A binder for cold shock protein CspA from Alphaproteobacteria faces a mixed surface: aromatic rings lie exposed on the target's strands, with lysines and other charged groups around them. The problem is to cover the rings while accommodating their polar neighbours. Here a nanobody is varied in rounds, each mutation being compared with the incumbent, the best design so far. All structures and outcomes are computed rather than measured.

The target sequence: MATGTVKWFNATKGYGFIQSDSGGKDVFLHISAVERAGLSTVNEGAKVSFDVMSNRGKESAENLKVL

The starting nanobody, numbered sequentially rather than by an antibody scheme: EVQLVESGGGLVQPGGSLRLSCAASGRTSNIIVMAWYRQAPGKGRELVAGIYGGVITRYADSVKGRFTISRDNAKNTLYLQMNSLRPEDTAVYYCVAEVQRRASSSYYPSDLVEYWGQGTLVTVSS

Co-folded model of the target and the binder:
């Protein structure tokens, strides 16, 4: 489990990025993970917890929760 | 910059199949999204299918179950397999890529650039 801040999210484009509290590369956030959390969008600056999942060498946020 | 070239369009009967291809060249390592959009005569452009972050797929409801998007990273080629085609699928199909302009571990909206191919016509008619 990681924590961070939503850097930006564009619900029309269907994705955004999280700035991780641990630093490093911004974490990709797809709208499907937002929808699975019961939300239609997330606000820039929202504090979140999430898991970093790797699929074919590509990382994305899953199990998103707004804190 | 990224260049996108579509192919595979044509005339097909209702119920038929076509496979569209989009060859990407240039700085393809910075591509965040690849997608197919279409524009029917007299209508606006609409998303058909997309691959996000290289692995996450999403489809328009109107094509779900009939179309399959895929990407061959070795060939830098995006595909759209279109099955069970209907007359309402008639449109110009565009390949689209969203690319981060600067190589960086930080992703800013102002650094994203959208590239479009020239389009390939698909006509579904008896």
């Amino acid at each position: 489990m990681a924590t961070g801040t939503v850097k930006w999210f564009n619900a029309t484009k269907g994705y955004g990025f999280i700035q991780s509290d641990s630093g490093g590369k911004d974490v990709f956030l797809h709208i499907s993970a937002v929808e699975r959390a019961g939300l239609s969008t997330v606000n820039e600056g929202a504090k979140v917890s999430f898991d970093v999942m790797s699929n074919r060498g590509k990382e994305s946020a899953e199990n998103l929760k707004v804190l | 910059e990224v260049q996108l070239v579509e192919s595979g369009g044509g005339l097909v009967q209702p119920g038929g199949s076509l496979r569209l291809s989009c060859a990407a060249s240039g700085r393809t390592s910075n591509i965040i999204v690849m997608a197919w959009y279409r524009q029917a005569p007299g209508k606006g452009r609409e998303l058909v299918a997309g691959i996000y972050g290289g692995v996450i797929t999403r489809y328009a409801d109107s094509v779900k179950g009939r179309f399959t998007i895929s990407r061959d990273n070795a060939k830098n080629t995006l595909y759209l397999q279109m099955n069970s085609l209907r007359p309402e699928d008639t449109a110009v199909y565009y390949c689209v890529a969203e690319v981060q302009r600067r190589a960086s571990s930080s992703y800013y909206p102002s650094d994203l650039v959208e590239y479009w191919g020239q389009g390939t016509l698909v006509t579904v008619s008896s």

Round one puts valine in place of Tyr52 in the binder's CDR2, and the variant is predicted to bind less strongly. The tyrosine lies against the target's Tyr15, Phe28 and His30. Valine yields no reliable model of the complex, so its contacts are unknown, but it is plausibly too short to span those rings. Tyr52 stays.

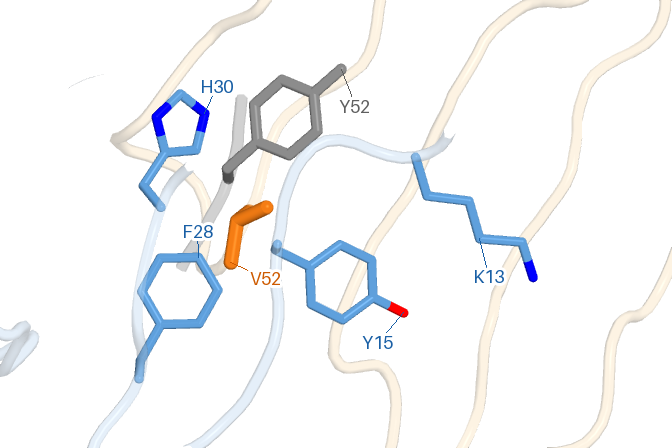
Valine (orange) in place of the binder's Tyr52 (gray), with target residues Lys13, Tyr15, Phe28 and His30 in blue. The close-ups each come from a single predicted structure, whose polar contacts are dashed; the text counts only contacts that most of the models share.

When isoleucine is put in place of Tyr107 in CDR3, contact with the target should strengthen. Both residues make backbone hydrogen bonds to the target's Trp8 and Asp26 and touch its Phe17. Isoleucine gives up packing against target Lys25 and Asp26, while the binder's neighbouring Ser106 gains a hydrogen bond to target Lys7. The smaller side chain may let the loop settle more comfortably. This variant becomes the incumbent.

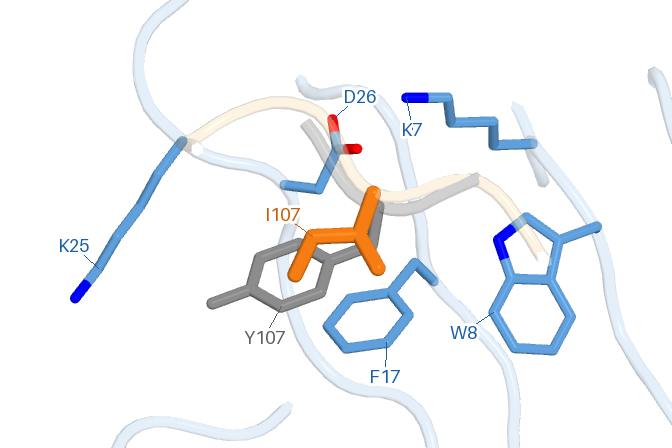
Isoleucine in place of Tyr107, with target Lys7, Trp8, Phe17, Lys25 and Asp26.

With leucine in place of Ile107, the binder's predicted affinity falls. Isoleucine's backbone bonds and contact with target Phe17 give way to a complex too uncertain to interpret. The two residues are isomers, which suggests that shape matters here: isoleucine branches at the beta carbon, next to the backbone, and leucine one carbon farther out. Ile107 is kept.

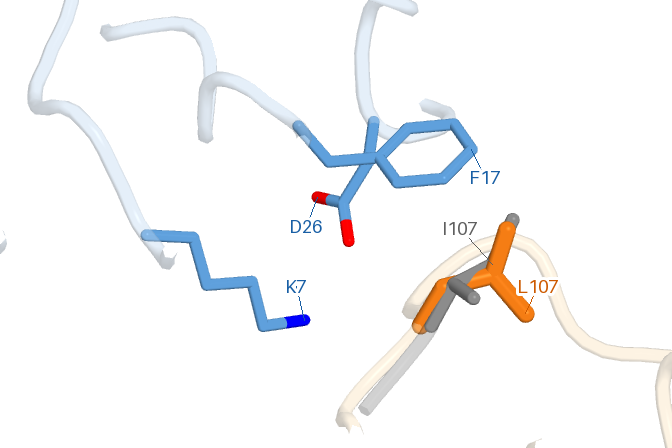
Leucine in place of Ile107, with target Lys7, Phe17 and Asp26.

The variant with arginine in place of Ser106 in CDR3 is expected to bind less strongly. Serine hydrogen-bonds to the target's Lys7, whereas arginine brings its own positive charge close to that lysine. Trading a bond for repulsion is the likely cost, and serine remains.

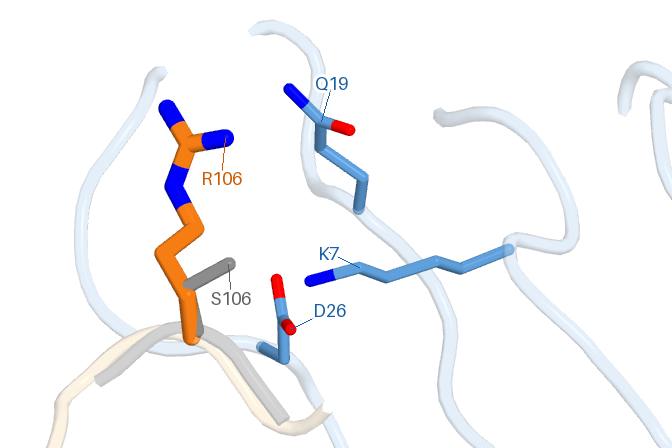
Arginine in place of Ser106, with target Lys7, Gln19 and Asp26.

When leucine goes in place of Gly53 in CDR2, binding is predicted to strengthen greatly. Glycine, having no side chain, only grazes the target's Phe28 and Lys58. Leucine rests on both, and its hydrocarbon suits an aromatic face as well as the long nonpolar stem of a lysine. The binder's Tyr52 also gains a hydrogen bond to the backbone of target Lys13 and packing against Tyr15. Filling a gap seems to seat the adjoining loop better too. Leu53 joins Ile107 in the incumbent.

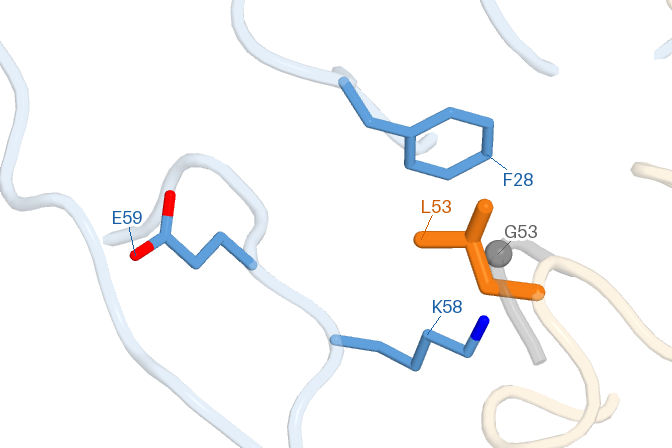
Leucine in place of Gly53, with target Phe28, Lys58 and Glu59.

With methionine in place of Ser105 in CDR3, the modelled affinity stays about where it was. Either residue touches the target's Lys25 and forms a backbone-to-backbone hydrogen bond with its Asp26. Methionine also reaches target Gly24, to no evident benefit, so this position may work mainly through its backbone. The incumbent keeps serine.

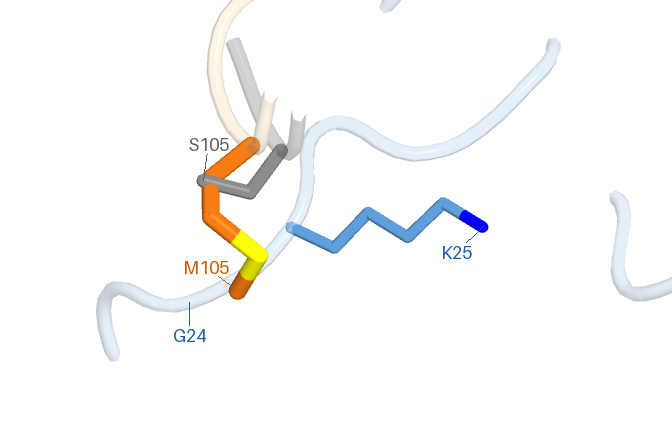
Methionine in place of Ser105, with target Gly24 and Lys25.

The variant carrying valine in place of Leu112 in CDR3 is predicted to bind about as strongly. Leucine leans on the target's Trp8 and Tyr15, which the shorter valine scarcely reaches. Meanwhile the binder's Ile32 picks up contact with target Phe28, perhaps offsetting the loss. Leu112 is retained.

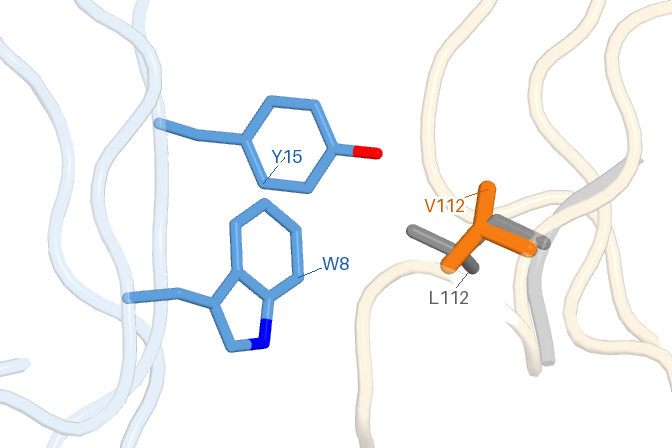
Valine in place of Leu112, with target Trp8 and Tyr15.

When lysine stands in place of Arg58 in CDR2, the hold on the target is expected to weaken. Arginine lies along the target's His30 and Ile31 and forms a salt bridge with its Glu35, while lysine keeps only the Ile31 contact. Positive charge alone is apparently no substitute for arginine's longer reach and broad, flat tip. Arg58 stays.

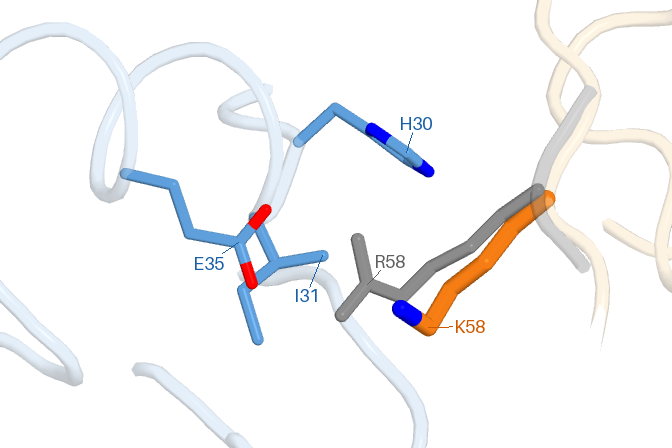
Lysine in place of Arg58, with target His30, Ile31 and Glu35.

With phenylalanine in place of the binder's Leu53, predicted affinity falls sharply. The ring still meets target Phe28 and Lys58 and adds Phe17, and the binder's Ile107 gains a backbone hydrogen bond to target Lys7. Within CDR2, however, Tyr52 loses its bond to the backbone of target Lys13, and Val55 comes away from target Arg56 and Lys58. A space that suits leucine may take a bulky ring only by displacing its neighbours. Leu53 remains.

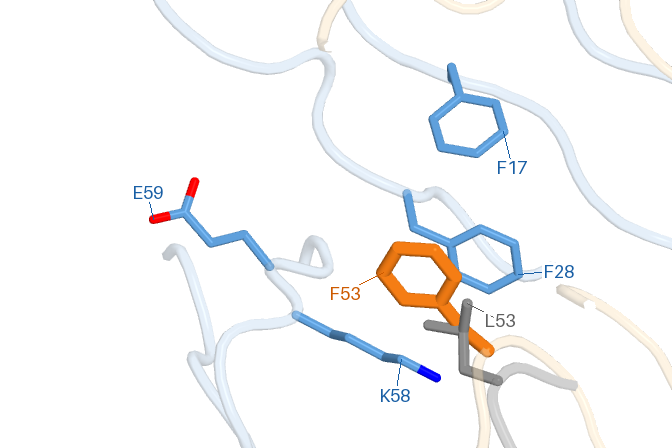
Phenylalanine in place of Leu53, with target Phe17, Phe28, Lys58 and Glu59.

The variant with threonine in place of Glu98 in CDR3 is expected to bind about as well as the incumbent. Glutamate touches the target's Lys13, forms a salt bridge with it and hydrogen-bonds to its Tyr15. Threonine merely brushes Tyr15, and the binder's Val55 loses contact with target Lys58. The contacts do not explain why these losses cost so little. Glu98 is kept.

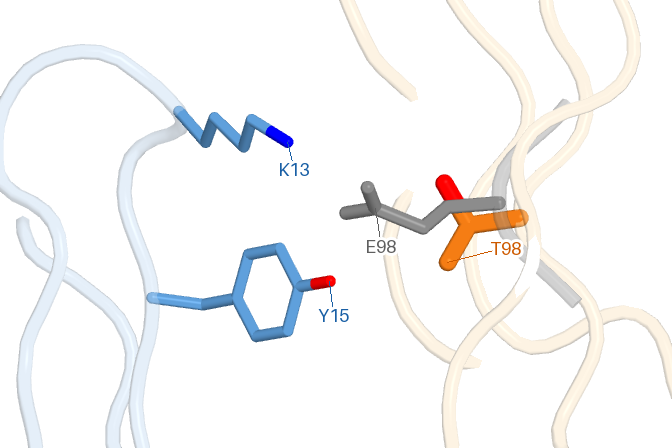
Threonine in place of Glu98, with target Lys13 and Tyr15.

When isoleucine is put in place of Val33 in CDR1, contact with the target should weaken. Both side chains sit on the target's Tyr15, but with isoleucine present the binder's Leu112 no longer packs against that ring. The added carbon may disturb the way the two loops share it. Valine stays.

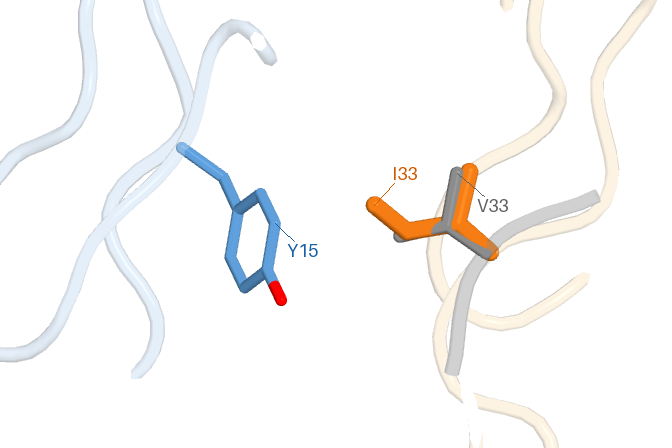
Isoleucine in place of Val33, with target Tyr15.

With serine in place of the binder's Tyr52, computed affinity falls. Of the tyrosine's target partners, Tyr15, Phe28, His30 and the Lys13 backbone, serine retains only Phe28. The binder's Arg58 takes over the bond to Lys13 but leaves target His30 and Glu35, and the binder's Val55 slips off target Lys58. As with valine, a small residue seems unable to do the ring's work, and Tyr52 remains.

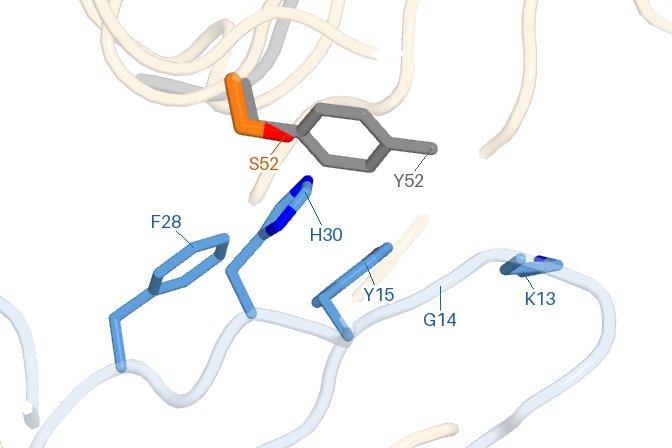
Serine in place of Tyr52, with target Lys13, Gly14, Tyr15, Phe28 and His30.

The variant with leucine in place of Ile56 in CDR2 is predicted to bind more strongly. In the incumbent, isoleucine rests only on the target's His30, whereas leucine covers Phe28 as well, perhaps because its branch lies farther from the backbone. The binder's Arg58 also shifts, exchanging target His30 and the Glu35 salt bridge for hydrogen bonds to the backbone of target Ala11 and Thr12. Either change could contribute. Leu56 is carried forward with Leu53 and Ile107.

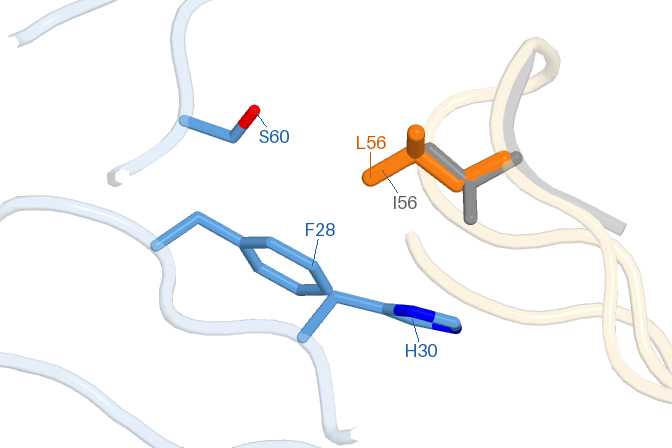
Leucine in place of Ile56, with target Phe28, His30 and Ser60.

When tyrosine returns in place of the binder's Ile107, binding is predicted to weaken. The backbone bonds to target Trp8 and Asp26 and the packing on Phe17 persist, so the contacts offer no explanation. The result does agree with the earlier comparison of these two residues, and isoleucine stays.

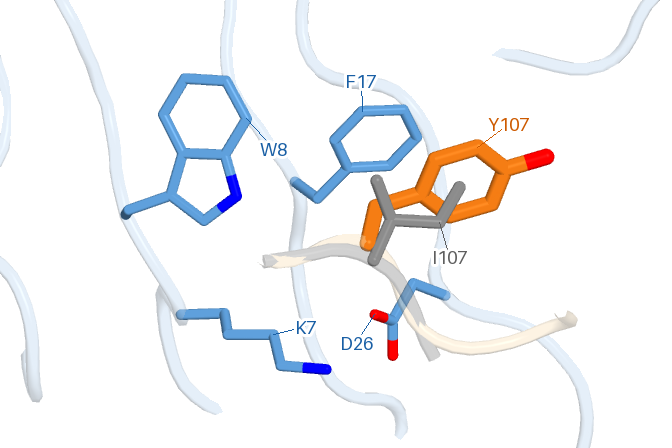
Tyrosine in place of Ile107, with target Lys7, Trp8, Phe17 and Asp26.

With histidine in place of Pro109 in CDR3, the expected affinity drops. Both residues lie against the target's Trp8, leaving the cause unclear. Proline restricts the backbone and often sits well on aromatic faces, and either property might matter here. The incumbent keeps it.

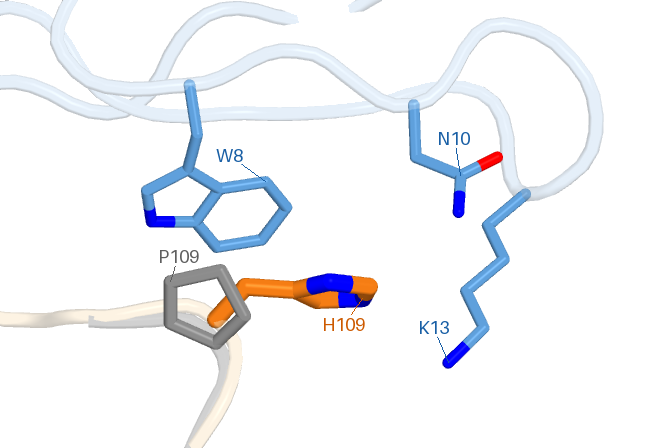
Histidine in place of Pro109, with target Trp8, Asn10 and Lys13.

The variant with valine in place of the binder's Ile107 is predicted to bind about as strongly. Valine preserves the backbone bonds to target Trp8 and Asp26 and the contact with Phe17. It shares isoleucine's beta branch, which leucine and tyrosine lack. Such branching favors an extended backbone and may help present it for hydrogen bonding. The incumbent is unchanged.

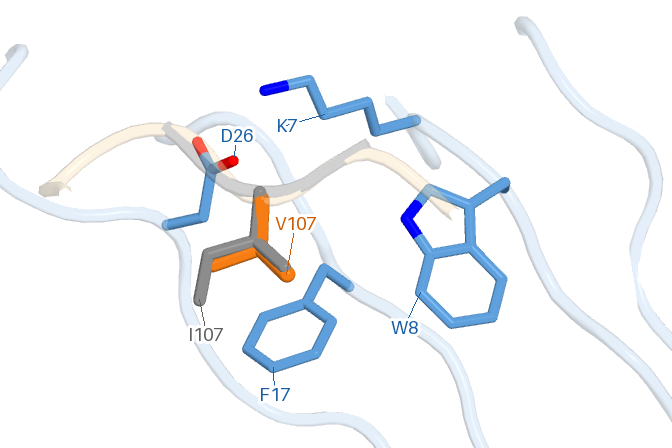
Valine in place of Ile107, with target Lys7, Trp8, Phe17 and Asp26.

When aspartate goes in place of the binder's Glu98, binding is expected to persist essentially unchanged. The shorter acid keeps the salt bridge to target Lys13 and the hydrogen bond to target Tyr15, and packs against both. Since threonine fares similarly without a charge, the position appears tolerant. Glu98 stays.

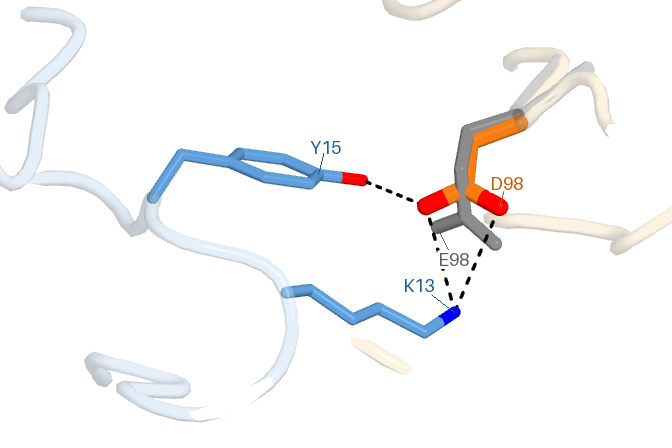
Aspartate in place of Glu98, with target Lys13 and Tyr15.

The best design of the series has leucine in place of Gly53, leucine in place of Ile56 and isoleucine in place of Tyr107. It is predicted to bind far more strongly than the start, and its interface is modelled with confidence.

Its sequence: EVQLVESGGGLVQPGGSLRLSCAASGRTSNIIVMAWYRQAPGKGRELVAGIYLGVLTRYADSVKGRFTISRDNAKNTLYLQMNSLRPEDTAVYYCVAEVQRRASSSIYPSDLVEYWGQGTLVTVSS

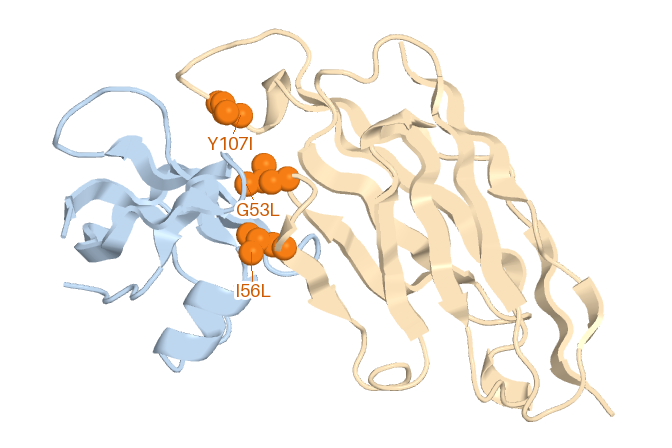
The whole final complex, with the target pale blue, the binder pale orange and the side chains that differ from the start as orange spheres.

Against this target, the predictions favor a binder that covers the exposed rings with closely fitting side chains. In CDR2, that means tyrosine at 52 across target Tyr15, Phe28 and His30, leucines at 53 and 56 around Phe28, and arginine rather than lysine at 58. In CDR1, valine at 33 suits target Tyr15. In CDR3, they favor isoleucine or valine at 107 over target Phe17, with the backbone bonded to Trp8 and Asp26, along with serine at 106 beside target Lys7 and proline at 109 on Trp8. Binder positions 98, 105 and 112 tolerate the substitutions tried.

The predictions argue against small residues at binder position 52, an empty space or a phenyl ring at 53, extra bulk at 33, leucine or tyrosine at 107, histidine at 109, and a positive charge at 106 facing the target's Lys7.